Side-chain swaps in an antibody Fv against an ABM domain protein

The target is an ABM domain-containing protein from Actinomycetota, and the sequence may represent only one domain of it.

Target: MPIARVMTREGDPQELERQYRVVAGRMNEQPLADGLVAHIALKRPNGIQVINVWESLEQSQAAFERPEFQEALREAGMSPSEIQPEDVEVMNVRTG

Starting Fv: VH: QVQLQQWGAGLLKPSETLSLTCGVYGESISRRFWSWVRQPPGKRLEWIGEIHYGFSNLYHPSLKSRVTISLDMSKNQFSLNLTSVTAADTAVYFCARLVYGGSPHFDPWGQGTLVTVSS VL: DIQMTQSPSFVSASVGDRVTITCRASQGISNQLAWYQQKPGKAPKLVIYAADKLQSGVPSRFSGSGSGTEFTLTISSLQPEDFATYYCQHHNFTASFGQGTKLEIK

The two are predicted to dock like this:
């Protein structure tokens, strides 16, 4: 069952974008995590929102626990506790 | 190994547009961040800006109004345009890959292009 | 922007000498600093990133240290090929380079 992990962060958009660039830049240097179907990062008026679609919740959890991801958070100046994800079932994913 | 090669006109008159291209060999341009950096004669390196397929461009504030960095996915190339040049824009221009792991740094670099703006 | 200031601007040294170059950031940057070597007419080459991590292919006589605002690059036993200009660099939204330290043969 596909699961979307949604991470919403509010705050200074410029600082949040800087942090996201660091995390995404580091993770783009790694092989894609097993089970990642789509990665979407959204600019919001008061923050950012990241949506990862996974084949399973277990793969999502394993990806969060990867040492490379934890290190990327530290490089961006973030703590893991600042990541408060919401997991929701996916009704449909369609890509071009 | 990833290699960068760059080309473009090296002699300009004031008010012309500087245009340089960097070819990326050995990896897809869509996977990484790419930058232009310049070095005026005898002076320090000066970062110009960076581009990534999925992110907004960043430019040095002093150049933002005159600079455009672009990707060409079909040719695996990225380019620099700097409008309204003056003698102060005379420099060696480098393209470089920006790598984020550990700390953001540039590796590898293109071979450099001397751009001279006549007075 | 964060300003990077190097010292000394110029080092005269002999082969076999131990050389230390310093870079100071205008505010705390944790370990987010890289060092480059540049020879005349050539592009810079990465030597150190993340303050103390040696780039692949760089000789082990090069080492980096520091955190916060003060960083050093050390060459433990200078070789003829090490005579060059060295730059420190930080990137946070924009990139900043130090003014360089020229290392010349005595």
């Amino acid at each position: 069952m596909p699961i979307a992990r949604v991470m919403t962060r509010e705050g200074d958009p410029q600082e949040l974008e800087r942090q996201y660039r660091v995390v995404a830049g580091r993770m783009n240097e790694q092989p894609l995590a097993d089970g990642l179907v789509a990665h979407i990062a959204l600019k919001r008026p008061n923050g950012i929102q990241v949506i990862n679609v996974w084949e399973s919740l277990e793969q999502s959890q394993a990806a969060f626990e990867r040492p490379e991801f934890q290190e990327a958070l530290r490089e961006a100046g973030m703590s893991p506790s600042e990541i408060q994800p919401e997991d929701v079932e996916v009704m449909n994913v369609r890509t071009g | 190994q990833v290699q960068l090669q760059q080309w473009g006109a090296g002699l300009l008159k004031p008010s012309e547009t500087l245009s340089l291209t960097c070819g990326v060999y050995g990896e897809s341009i869509s996977r990484r961040f790419w930058s232009w950096v310049r070095q005026p004669p005898g002076k320090r390196l000066e970062w110009i800006g960076e581009i990534h397929y999925g992110f907004s461009n960043l430019y040095h504030p002093s150049l933002k109004s005159r600079v455009t960095i672009s990707l060409d996915m079909s040719k695996n190339q990225f380019s620099l345009n700097l409008t309204s040049v003056t003698a102060a824009d005379t420099a060696v221009y480098f393209c470089a890959r920006l790598v984020y792991g550990g700390s953001p740094h540039f590796d590898p670099w293109g071979q450099g292009t001397l751009v001279t703006v006549s007075s | 922007d964060i300003q990077m200031t190097q010292s000394p601007s110029f080092v005269s040294a002999s082969v076999g000498d131990r050389v230390t170059i310093t870079c100071r950031a205008s505010q705390g940057i944790s370990n987010q600093l890289a060092w480059y070597q540049q020879k005349p007419g050539k592009a810079p080459k990465l030597v150190i990133y993340a303050a103390d991590k040696l780039q692949s292919g760089v000789p082990s006589r090069f080492s980096g240290s520091g955190s916060g605002t003060e960083f050093t690059l050390t060459i433990s036993s200078l070789q003829p090929e090490d005579f060059a200009t060295y730059y420190c660099q930080h990137h946070n939204f924009t990139a900043s380079f130090g003014q360089g330290t020229k290392l010349e043969i005595k």

The site comprises helical residues from Q14 to E29, the loop residues Q30 and P31, K43 on a strand and E75 in another helix. Binder residues are marked HC (heavy chain) or LC (light chain), target residues carry no prefix, and numbering is sequential along each chain. All structures and binding changes here are computed, not measured in the laboratory. The starting Fv is the first working design.

(1) The swaps are HC R31->K, L58->P and V99->A. Originally, HC R31 grazes N28 and Q30, HC L58 rests against R21, and HC V99 brushes E29. Judged against the working design, the variant's predicted hold is far looser. No reliable complex emerges, so the cause is uncertain, though proline may distort the backbone beside R21.

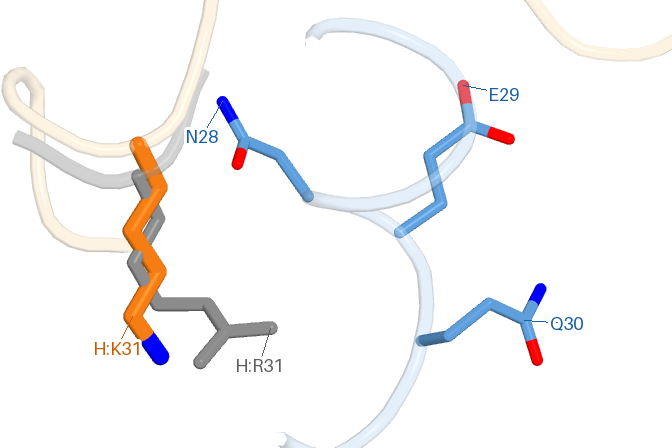
HC R31->K near N28, E29 and Q30, with the old side chain gray, the new one orange and target residues blue. Each close-up shows one of several predicted models, with close polar atoms joined by dashes; the text counts only contacts that most of the models share.

(2) This variant combines HC H52->D, HC F55->V and LC F93->Y. HC H52 skims N28, HC F55 lies against Y20 and R21, and LC F93 covers Q14 and R18. Swapped into the working design, these changes impair predicted binding. The pose is unresolved, but valine plausibly cannot cover the surface that the HC F55 ring does.

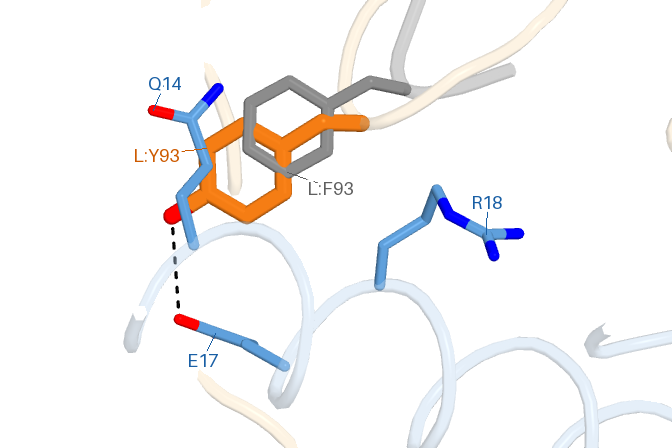
LC F93->Y beside Q14, E17 and R18.

(3) HC R31->K and R32->K alter neighbouring CDR-H1 arginines, the first loosely touching N28 and Q30, the second salt-bridged to E29. In terms of binding, they presumably leave the binder on par with the working design, which is retained. HC K31 grazes N28, and HC K32 leans on E29 without the salt bridge, while HC S56 loses its hydrogen bond to K43. The bridge seems dispensable, and HC K31 is unlikely to explain variant 1.

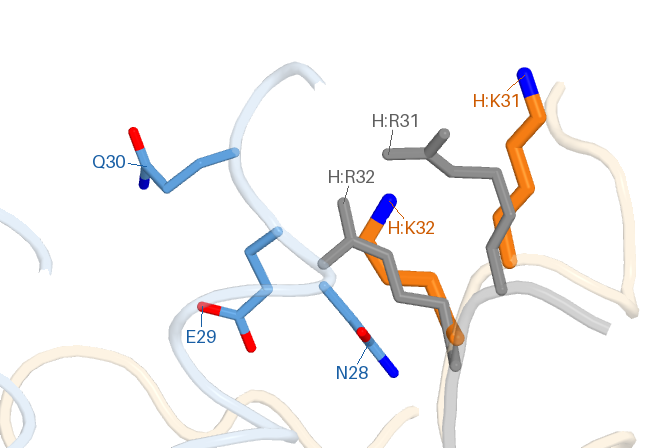
HC R31->K and R32->K near N28, E29 and Q30.

(4) In CDR-H3, HC Y100->V accompanies HC G101->I. The tyrosine lies over V22 and G25, and both residues make backbone hydrogen bonds to E29. In silico, affinity declines steeply relative to the working design. No trustworthy pose results. Since G25 has no side chain, it may offer a flat patch that a ring covers better than valine.

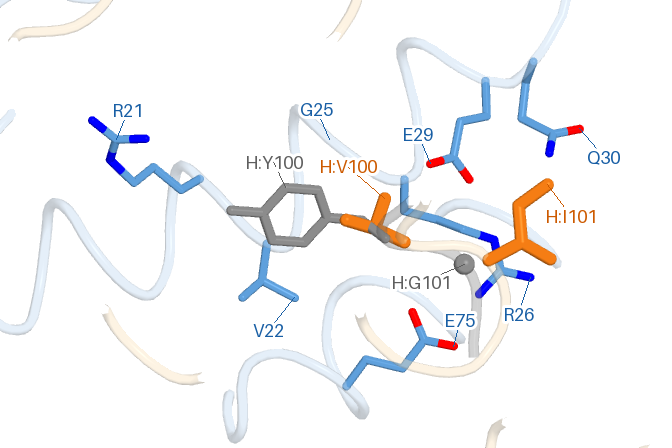
HC Y100->V and G101->I, overlaid on the earlier pose, with V22, G25, R26 and E29.

(5) Here the swaps are HC E50->Q, S56->D and V99->H. HC E50 forms a salt bridge with R21, HC S56 hydrogen-bonds to R21 through backbone and also to K43, and HC V99 lightly meets E29. Carrying them, the Fv is probably a much weaker binder than the working design. Its placement is uncertain; removing a counter-charge for R21 is one possible cause.

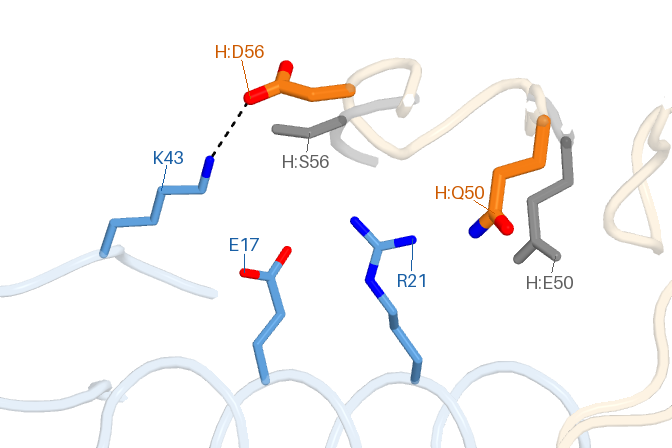
HC S56->D and E50->Q with E17, R21 and K43.

(6) HC V99->P, HC G102->K and LC N92->D come together. HC V99 borders E29, HC G102 makes a backbone hydrogen bond to E75, and LC N92 hydrogen-bonds to R18. In this variant, the modelled hold on the target is much weaker. There are no dependable contacts to interpret, although proline could reshape CDR-H3.

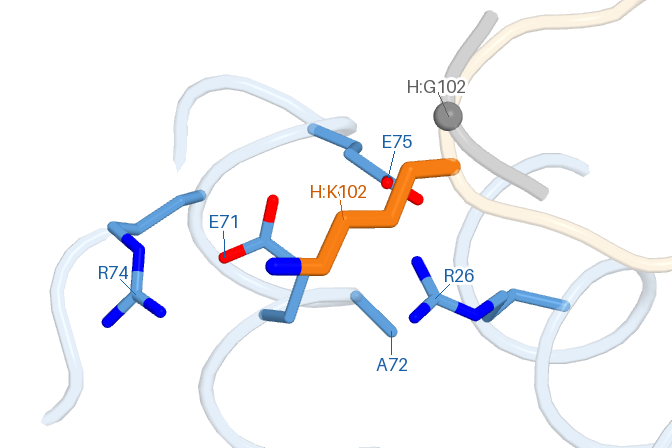
HC G102->K, overlaid on the earlier pose, near R26, E71, R74 and E75.

(7) LC N92->Y and F93->Y change the CDR-L3 pair that hydrogen-bonds to R18 and covers Q14 and R18, respectively. Judged against the working design, the predicted hold is far firmer, and both swaps are carried forward. LC Y92 keeps the hydrogen bond and also lies along R18, while LC Y93 adds packing and a hydrogen bond at E17. HC Y100 gains contact with R21, and HC S56 lets go of K43. Tyrosine probably suits these long polar side chains by offering both a ring face and a hydroxyl. The loss in variant 2 thus more likely arises from its HC swaps.

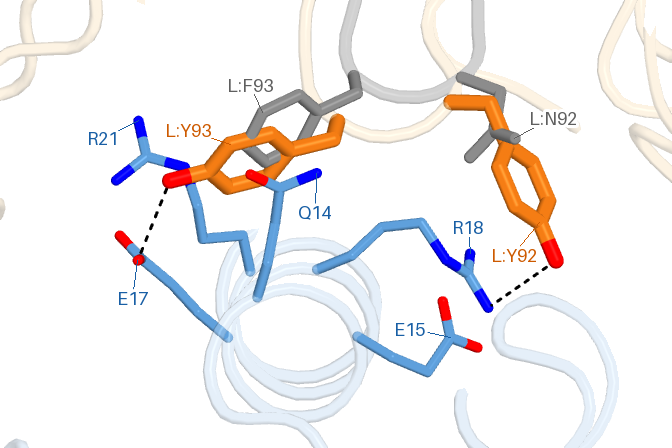
LC N92->Y and F93->Y with Q14, E15, E17, R18 and R21.

(8) The swaps are HC R32->H, Y53->P and S56->D. HC R32 bridges to E29, HC Y53 has no persistent target contact, and HC S56 retains its backbone bond to R21. Swapped into the working design, they boost predicted binding, and all are kept. HC H32 still rests on E29, and HC D56 adds a salt bridge to K43. HC R31 now bonds to the E29 backbone and HC H52 to N28, while LC Y93 shifts from E17 to E15. The new charge pair is a plausible contributor, though no swap is isolated.

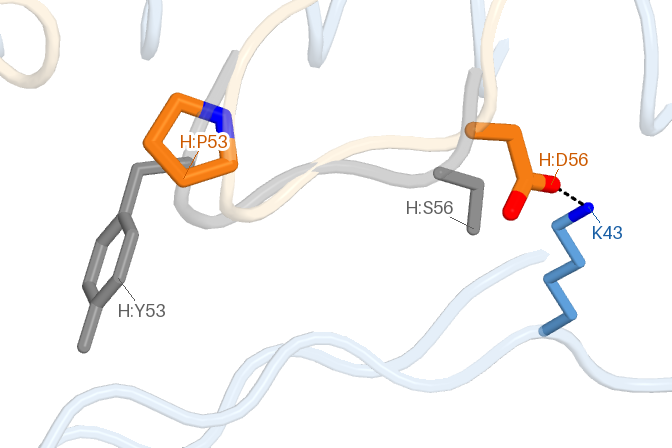
HC S56->D and Y53->P, with target K43.

(9) HC E50->W and F55->Y replace the acid paired with R21 and the ring lying against Y20, R21 and A24. In terms of binding, they presumably make the binder far inferior to the working design. No credible pose is found. As in variant 5, R21 loses its partner at HC 50, which may matter more than the added hydroxyl.

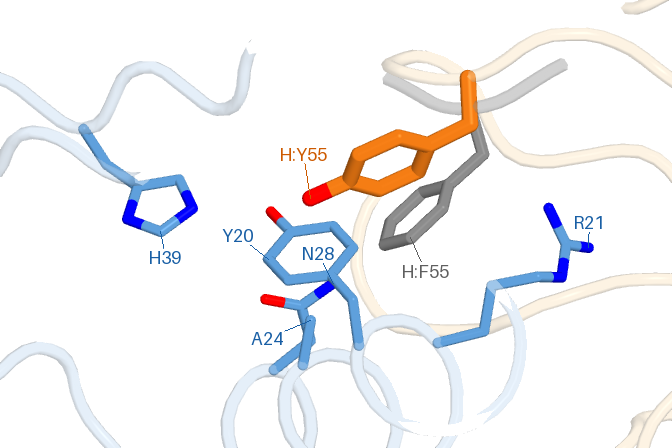
HC F55->Y, overlaid on the earlier pose, near Y20, R21, A24 and N28.

(10) This variant carries HC Y100->S, LC Y92->N and LC Y93->N. HC Y100 spans R21, V22 and G25, both LC tyrosines lie against R18, and LC Y93 also meets Q14 and E15. In silico, affinity falls far below that of the working design. The complex is unresolved, but small polar residues probably cannot replace the rings' coverage of the helix.

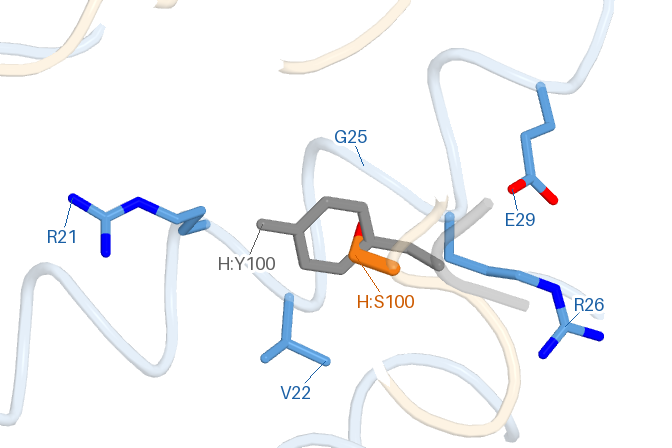
HC Y100->S with R21, V22, G25, R26 and E29.

(11) HC L58->I and Y100->P affect residues that both touch R21, the tyrosine also reaching V22, G25 and E29. Carrying them, the Fv is probably a far weaker binder than the working design. The model cannot place it reliably. Proline removes both the aromatic ring and the backbone NH, the likelier liability, although isoleucine is not cleared.

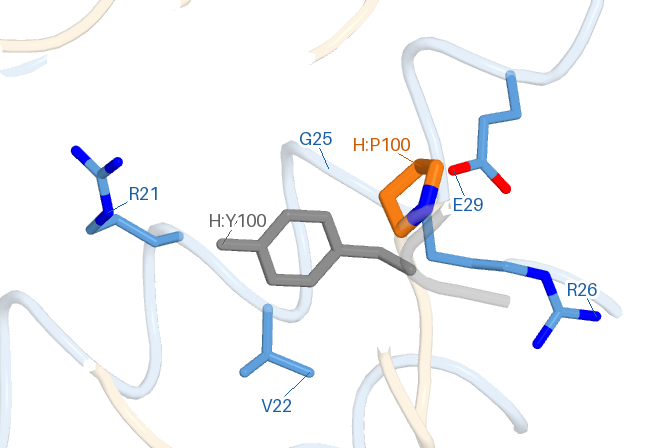
HC Y100->P, overlaid on the earlier pose, with R21, V22, G25 and E29.

(12) HC H32->R restores the original residue against E29, while HC F55->V replaces the ring at Y20, R21 and A24. In this variant, the predicted hold is much weaker. HC R32 only skims E29, and HC V55 merely brushes R21 and N28. New contacts from HC F33 to G25 and LC Q32 to the E75 backbone apparently do not compensate. Lost aromatic packing would fit variant 2 as well.

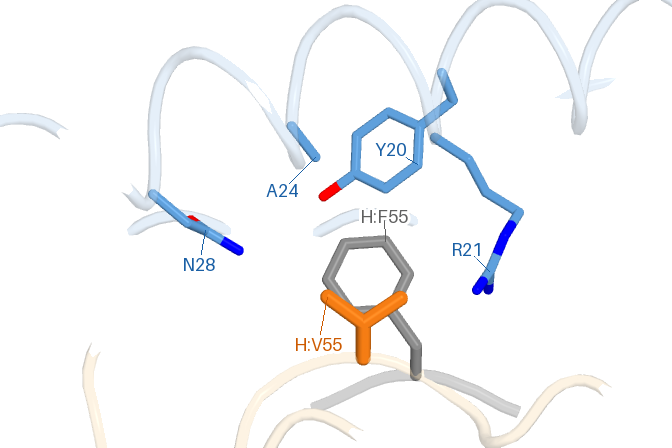
HC F55->V near Y20, R21, A24 and N28.

(13) HC G101->E and G102->E replace glycines that make backbone bonds to E29 and E75. Judged against the working design, the modelled hold is neither firmer nor looser, and the glycines stay. Both bonds survive. HC E101 lies along R26 but near acidic E29, and HC E102 bridges to R74 but approaches E71 and E75. Attraction and repulsion may roughly cancel.

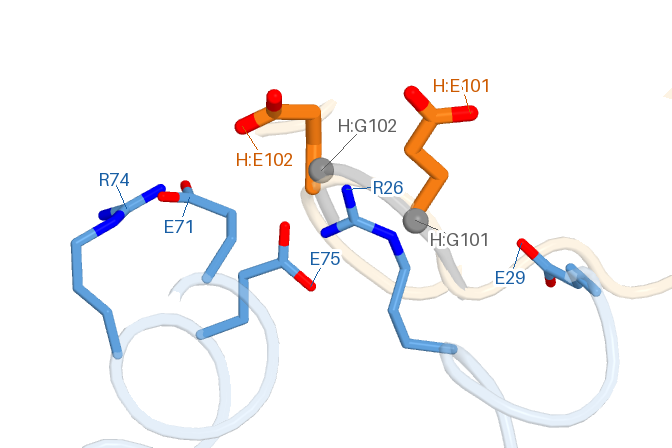
HC G101->E and G102->E among R26, E29, E71, R74 and E75.

(14) The swaps are HC H52->S, at a residue hydrogen-bonded to N28, and HC G101->K, at one backbone-bonded to E29. Swapped into the working design, they boost predicted binding and are adopted. Both bonds persist, and HC K101 lies along R26 despite their like charges. HC D56 gains a salt bridge to R21 while nearing E17, and HC F33 meets G25. HC F55 leaves R21, and LC Y93 releases E15. Since glutamate also packs against R26, length may count more than charge at HC 101, but the gain cannot be assigned to either swap.

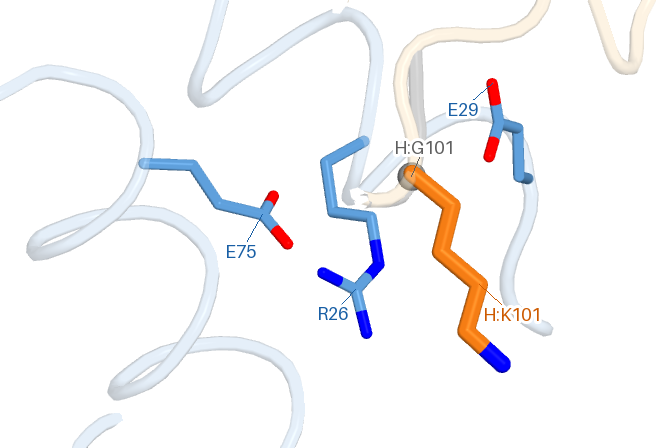
HC G101->K with R26, E29 and E75.

(15) HC H32->R is paired with LC Y93->K. The histidine rests on E29, and the tyrosine covers Q14, E17 and R18, hydrogen-bonding to E17. In terms of binding, the pair presumably makes the binder inferior to the working design. HC R32 keeps E29 and bonds to the N28 backbone. LC K93 bonds to Q14 and still meets R18 but loses E17, and the bridge from HC D56 to R21 disappears. The missing ring may be responsible, though arginine at HC 32 also accompanies the decline in variant 12.

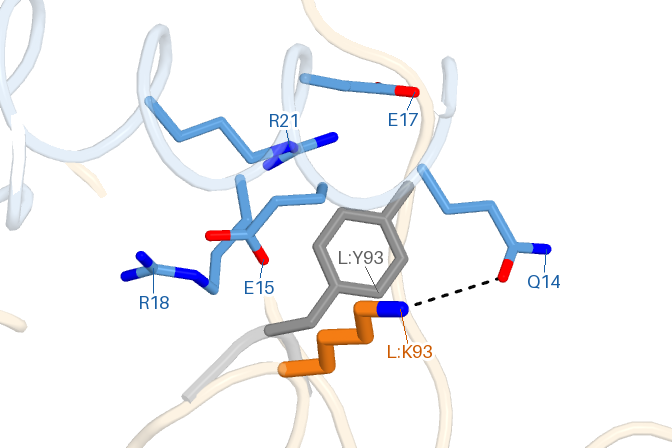
LC Y93->K with Q14, E15, E17 and R18.

The best design overall is variant 14, predicted to bind far better than the start, with a confidently modelled interface. It carries HC R32->H, H52->S, Y53->P, S56->D and G101->K, with LC N92->Y and F93->Y.

Final Fv: VH: QVQLQQWGAGLLKPSETLSLTCGVYGESISRHFWSWVRQPPGKRLEWIGEISPGFDNLYHPSLKSRVTISLDMSKNQFSLNLTSVTAADTAVYFCARLVYKGSPHFDPWGQGTLVTVSS VL: DIQMTQSPSFVSASVGDRVTITCRASQGISNQLAWYQQKPGKAPKLVIYAADKLQSGVPSRFSGSGSGTEFTLTISSLQPEDFATYYCQHHYYTASFGQGTKLEIK

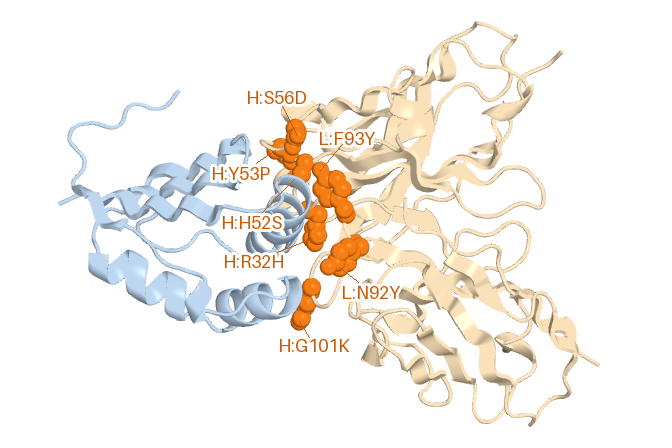
The final complex, target pale blue and binder pale orange, with side chains that differ from the start as orange spheres.

For this target, the predictions favor aromatic rings along the main helix: tyrosines at LC 92 and 93 over Q14, E17 and R18, tyrosine at HC 100 across R21, V22, G25 and R26, and phenylalanine at HC 55 against Y20 and A24. They also favor acids at HC 50 and 56 facing R21 and K43, with leucine at HC 58 beside R21. At the end of the helix, histidine at HC 32, serine at HC 52 and lysine at HC 101 suit E29, N28 and R26, while glycine suffices at HC 102. Although these inferences rest on combined swaps, the predictions argue against replacing the rings with non-aromatic residues, removing the charge at HC 50, or introducing proline at HC 58, 99 or 100.